# Fitting a helical minibinder to a bacterial transcriptional repressor

The chemical problem at this site was to cover exposed nonpolar side chains and backbone while accommodating the positively charged residues around them. The target was a bacterial transcriptional repressor, possibly a single domain of it, and the binder was a 64-residue minibinder with two helices.

Target sequence: MDRKKNICLSIDEIKAQLVSANVKPTAQRVAICQFVLCDADHPTADEVKLWADRNFPMMSRATIYNTLNKLVEIGLLKEVKLAHSNKVMYDNNTLHHYHFFDEKTGKLFDIDPKTVKLKANLPEEFSIKQIDVTLHGKKS

Starting binder: SEKERELRELRREIRFYARMLARVKRFYRRQRSEVERRRLRAEIARLNNALIFAQLFYGEVARQ

Modelled complex:
């Protein structure tokens, strides 16, 4: 994944985000944040582990998973669960949006909700708070 | 203390990455295959980055 988001947080900005959420900005946590928030595109935990094995070989699996879980807890990441899989992808775009999963490549793409027309006619007793959509298919 | 523990952990990381970097550089100097040399240059770059990163945090913690 060579593509980067338009906004890439600096080390100091990452540390500030962690501090504001009462998370101690250790070297290993900041390294994971830099990767998942700036460099990666919807990685799985296994993909973060692979990156860490190459770039920070001393980093433990426990540190990786605990940091990812903490980032989800404090709202810097979202978990995206795929149908028919126990695997979870991590989404660094916390603004509400939909996804397209390319079954050919296993890649997940962000989709503007405005491009998906959706109508819900639920009984009055159900109040919709949020709608999440993941489209499955093949991207050419 | 918390600070002392953090400095010990960062010193351990710095020594680990420095030793790995030295080992990979020695192996690189002896390789004749361009494919293997290219792979080892990438590994050297990654280890050097990890070393610099640990040294940066060591300096920051030491100044607290």
């Amino acid at each position: 994944m060579d593509r980067k988001k338009n906004i890439c947080l600096s080390i100091d900005e990452i540390k500030a985000q962690l501090v504001s959420a009462n998370v101690k900005p250790t070297a290993q946590r900041v390294a994971i944040c830099q990767f998942v928030l700036c460099d990666a595109d919807h990685p799985t935990a296994d993909e973060v582990k692979l990156w860490a094995d190459r770039n920070f070989p001393m980093m433990s699996r426990a540190t990786i998973y605990n940091t990812l879980n903490k980032l989800v807890e404090i709202g810097l990441l979202k978990e995206v669960k795929l149908a028919h899989s126990n695997k979870v992808m991590y989404d660094n775009n916390t603004l509400h949006h939909y996804h397209f999963f390319d079954e050919k490549t296993g890649k997940l793409f962000d989709i503007d909700p405005k491009t998906v027309k959706l109508k819900a006619n639920l009984p009055e007793e159900f109040s919709i708070k949020q709608i999440d959509v993941t489209l499955h298919g093949k991207k050419s | 203390s918390e600070k002392e523990r953090e400095l010990r952990e960062l010193r351990r990381e710095i020594r680990f990455y420095a030793r790995m970097l030295a080992r990979v550089k020695r192996f690189y100097r002896r390789q004749r295959s361009e494919v293997e040399r290219r792979r080892l240059r990438a590994e050297i770059a990654r280890l050097n980055n990890a070393l610099i990163f640990a040294q940066l945090f060591y300096g920051e913690v030491a100044r607290q």

All structures and binding effects here were computed from a model's assessment of the predicted interface, and none was measured. Each variant was made from, and compared with, the best design so far, called the working design.

## Charged side chains and the C-terminus

The first variant combined E13D and R46H. Binder Glu13 had hydrogen-bonded to target Gln28 and rested against Met58, while binder Arg46 had lain along target Arg54 and Asn55, hydrogen-bonding to the Arg54 backbone. Versus the working design, this variant was predicted to be a far weaker binder. It could not be placed reliably on the target. Both shorter side chains may have fallen short of their partners, but their effects could not be separated.

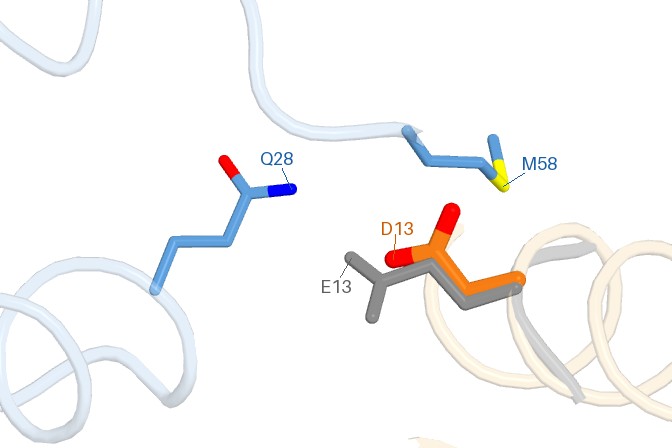
E13D is overlaid on the earlier pose near target Gln28 and Met58, with the old side chain gray, the new one orange and target residues blue. The close-ups each come from a single predicted structure, whose polar contacts are dashed; the description keeps to bonds found in a majority of the models.

Next came E6D with E13K, changing binder Glu6, which had formed a salt bridge with target Lys24, and again Glu13 beside target Gln28 and Met58. The pair was expected to leave the binder much less able to bind. No dependable complex emerged. Shortening one acid or reversing the other's charge could have been responsible.

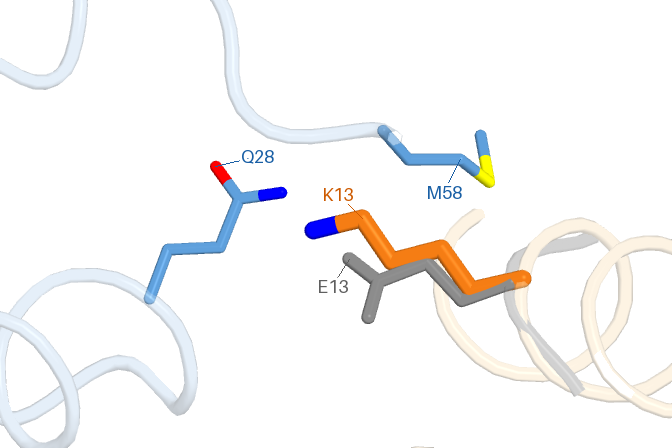
E13K is overlaid on the earlier pose near target Gln28 and Met58.

E6R alone replaced the same acidic partner of target Lys24. Its computed effect on binding was a large reduction. The binding mode became uncertain, plausibly because an attraction to the lysine had turned into repulsion.

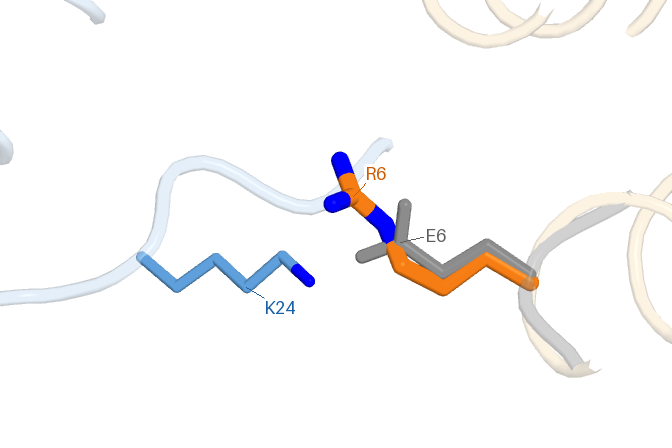
E6R is overlaid on the earlier pose near target Lys24.

Q64R altered the binder's last residue, which had no lasting target contact. The modelled grip stayed about as it was, and Gln64 was retained. Arginine found no steady partner either, which probably explained the indifference.

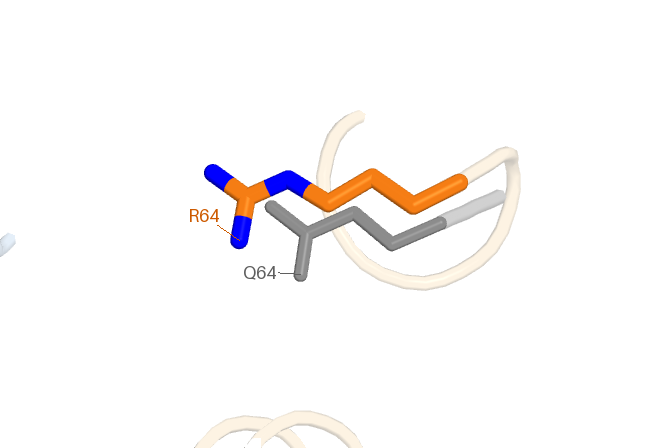
Q64R is shown with no target residue close enough to draw.

## The contact face of helix 2

R46W put tryptophan where the binder's arginine had met target Arg54 and Asn55. The prediction was a much weaker binder than the working design, with no trustworthy placement. A rigid indole probably could not reproduce the flexible arginine's reach to the target backbone.

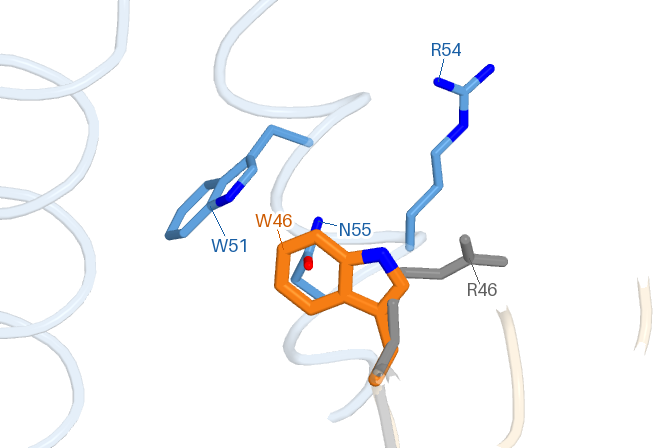
R46W is overlaid on the earlier pose near target Trp51, Arg54 and Asn55.

F57L replaced a binder ring that had nestled against target Lys15, Thr26, Ala27 and Val30. It was predicted to leave the binder far less able to bind, and the complex was poorly defined. Leucine is also hydrophobic, so the size and flat shape of phenylalanine seemed to matter.

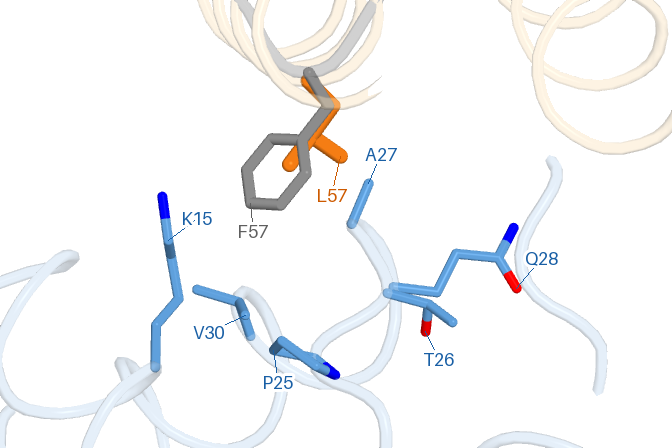
F57L is overlaid on the earlier pose near target Lys15, Pro25, Thr26, Ala27, Gln28 and Val30.

## Around target Ala27, Lys24 and Arg54

L10Y changed a leucine on binder helix 1 that had only grazed target Ala27. The computed effect on binding was an improvement, and this became the working design. Tyr10 sat against Ala27 and hydrogen-bonded to its backbone. The longer side chain apparently bridged a gap, delivering a hydroxyl to a polar group that leucine could not satisfy.

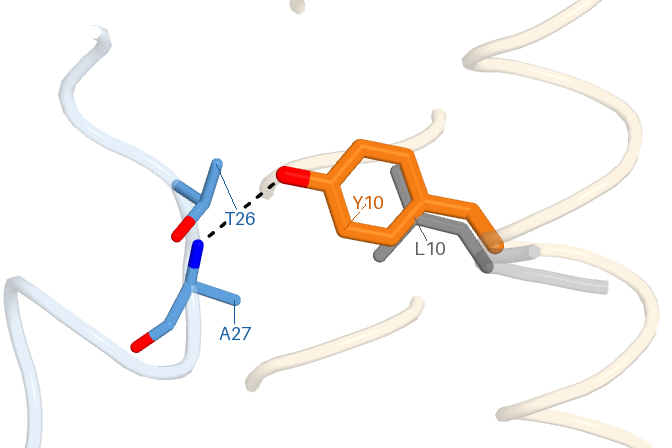
L10Y is shown beside target Thr26 and Ala27.

The binder was then altered by E6D and E43R together. Its Glu6 had both leaned on target Lys24 and formed a salt bridge with it, whereas Glu43, on helix 2, had no steady target contact. The predicted grip tightened, and both replacements were carried forward. Asp6 kept the salt bridge without the packing, and Arg43 gained no partner, so the contacts did not explain the gain or assign it to either. Aspartate's acceptability here made E13K the likelier culprit in the earlier pair, although the background differed.

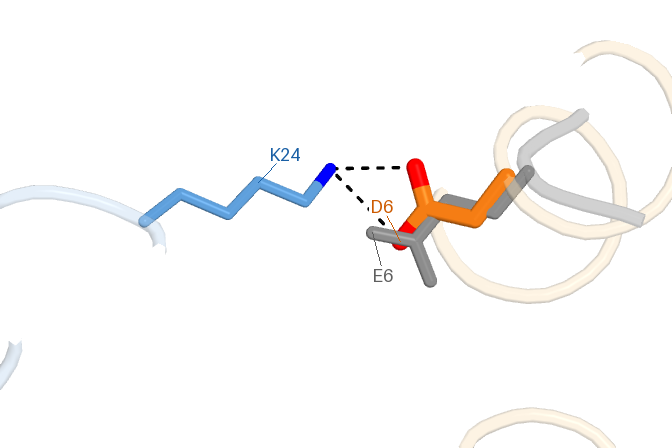
E6D is shown beside target Lys24.

R46W was tried on this updated binder, whose Arg46 still touched target Asn55 and bonded to the Arg54 backbone. Versus the working design, it was computed to bind far more weakly. No reliable pose was found, suggesting that the gains elsewhere could not offset this replacement.

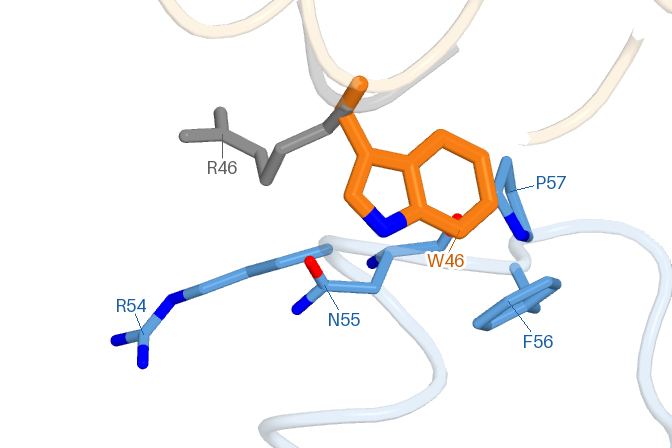
R46W is overlaid on the earlier pose near target Arg54, Asn55, Phe56 and Pro57.

Y10H exchanged the binder tyrosine that had contacted target Ala27 and bonded to its backbone. It was expected to leave the binder less able to bind, so Tyr10 stayed. His10 lay against target Thr26 and Ala27, and binder Asp6 picked up packing against target Lys24, but the hydrogen bond was gone. That bond, perhaps beyond histidine's reach, seemed worth more than the added packing.

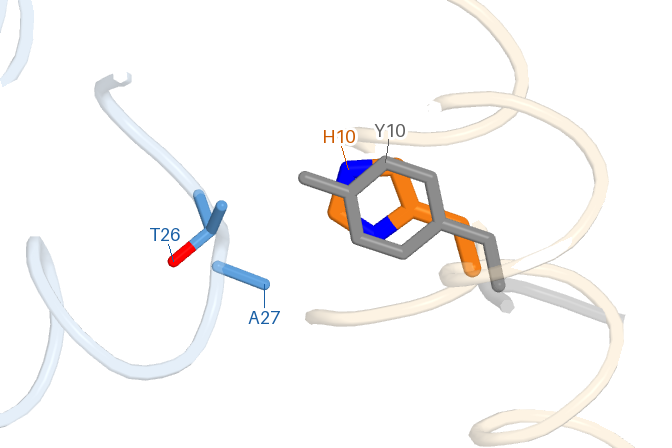
Y10H is shown beside target Thr26 and Ala27.

## From the middle of helix 2 to the tail

A54I enlarged a binder alanine that had made no persistent target contact. The modelled effect was an improvement in binding, and Ile54 joined the working design. It only brushed target Ala27. Elsewhere, binder Tyr17 gained a hydrogen bond to the backbone of target Phe56, while binder Tyr10 lost its packing against Ala27 but kept its hydrogen bond. The extra bulk may have acted indirectly, adjusting how the helices sat on the target.

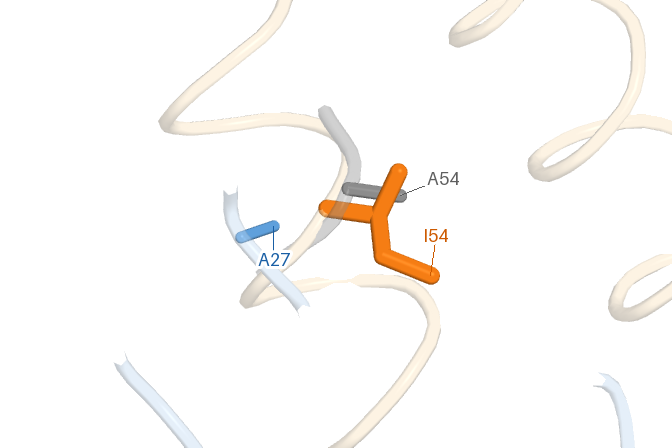
A54I is shown beside target Ala27.

R46W and F57L were then combined, altering the binder's contacts with target Arg54 and Asn55 and with the patch formed by Lys15, Thr26, Ala27 and Val30. The predicted grip loosened greatly, leaving no credible docking arrangement. Each replacement had been damaging alone, so both probably contributed.

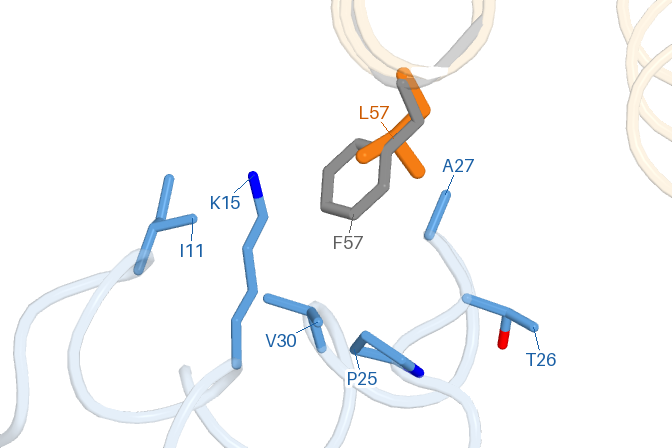
F57L is overlaid on the earlier pose near target Ile11, Lys15, Pro25, Thr26, Ala27 and Val30.

R46W by itself followed on the Ile54 binder, again removing the arginine that bonded to the backbone of target Arg54. The variant was predicted to be much the weaker binder. Its placement was again uncertain, and the recurrence across backgrounds pointed to a local problem with this replacement.

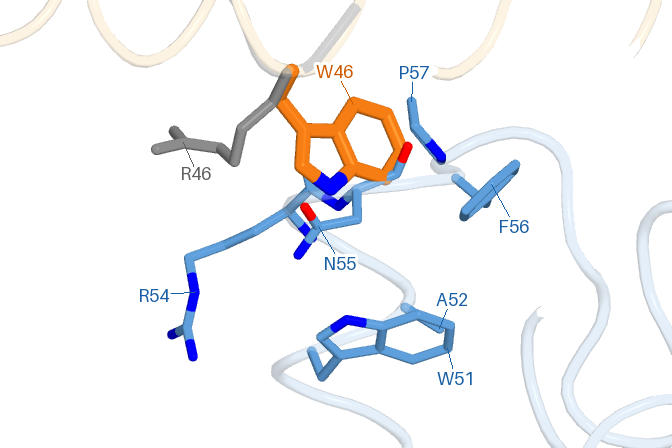
R46W is overlaid on the earlier pose near target Trp51, Ala52, Arg54, Asn55, Phe56 and Pro57.

Q64R was also repeated, with the binder's terminal glutamine still lacking a steady partner. It was expected to leave the binder about as able to bind, and was not adopted. Arg64 likewise made no lasting contact, presumably because the tail lay outside the interface.

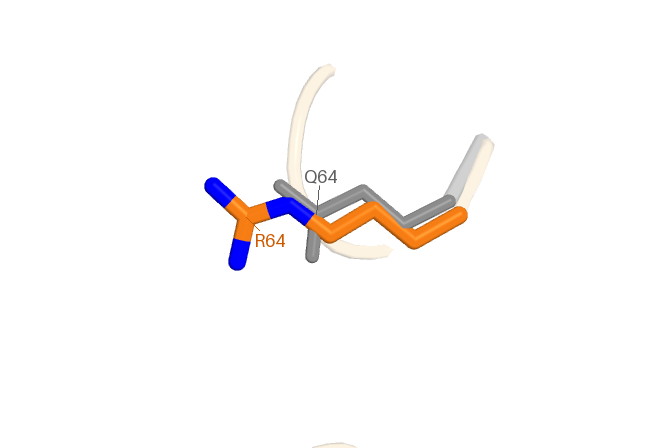
Q64R is shown without target residues, none being near enough to draw.

## Facing target Arg54 through Pro57

M20Y replaced a methionine on binder helix 1 that had rested on target Pro57. The computed effect on binding was roughly neutral, so Met20 remained. Tyrosine covered the same proline, suggesting that either side chain supplied enough nonpolar surface and the hydroxyl added little.

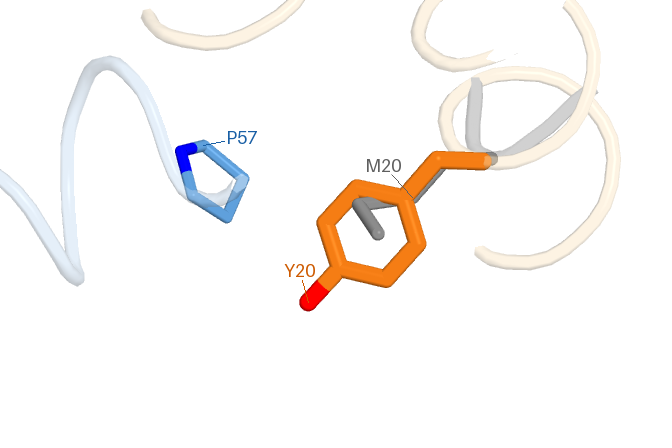
M20Y is shown beside target Pro57.

R46Y put tyrosine in place of the binder arginine lying along target Arg54 and Asn55. The modelled grip loosened sharply, and no convincing bound structure resulted. Tyrosine, like tryptophan and histidine, can donate a hydrogen bond, so a donor alone seemed insufficient. Arginine's reach, flexibility or charge probably mattered too.

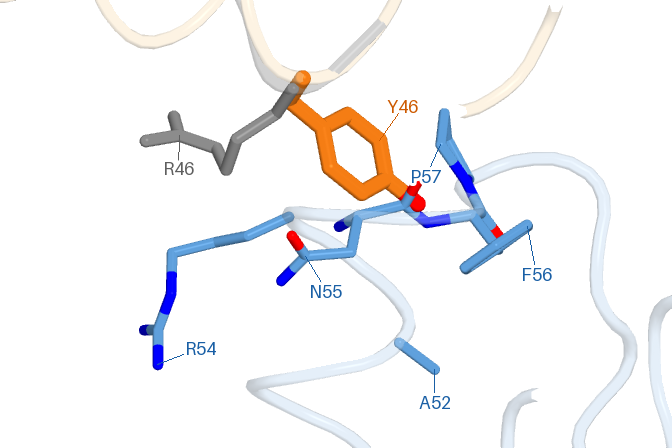
R46Y is overlaid on the earlier pose near target Ala52, Arg54, Asn55, Phe56 and Pro57.

## The interface as a whole

The best design carried E6D, L10Y, E43R and A54I. It had a confidently modelled interface and was predicted to bind far better than the starting binder.

Final binder: SEKERDLREYRREIRFYARMLARVKRFYRRQRSEVERRRLRARIARLNNALIFIQLFYGEVARQ

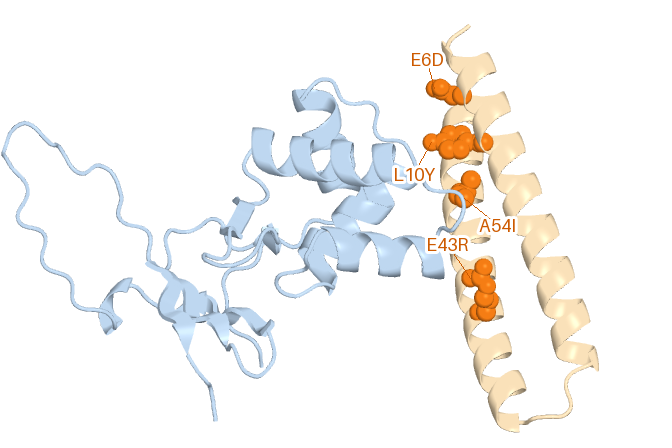
The final complex is shown with the target pale blue, the binder pale orange and side chains that differ from the start as orange spheres.

The predictions favored an aromatic, nonpolar center. Binder Phe53 and Phe57 covered the target surface around Ala27 and Val30, while binder Phe16, Tyr17, Met20, Leu47 and Ala50 covered the target loop from Phe56 to Met58. Of these, only positions 57 and 20 were varied: the former strongly preferred phenylalanine to leucine, and the latter accepted methionine or tyrosine. Nearby, binder position 54 did better with isoleucine than alanine.

Around that center, the predictions favored side chains able to reach the target backbone, notably binder Tyr10 to target Ala27 and binder Arg46 to target Arg54. Acids faced the target's lysines, with Glu2 and Asp6 at Lys24 and Glu60 at Lys15. Keeping binder Glu13 looked prudent, although it was only changed in pairs and ended up touching target Met58 without its original bond to Gln28.

The binder replacements to avoid, on these predictions, were aromatic rings at 46, arginine at 6, leucine at 57 and the shorter histidine or leucine at 10. Adding positive charge at the free C-terminus offered no predicted benefit.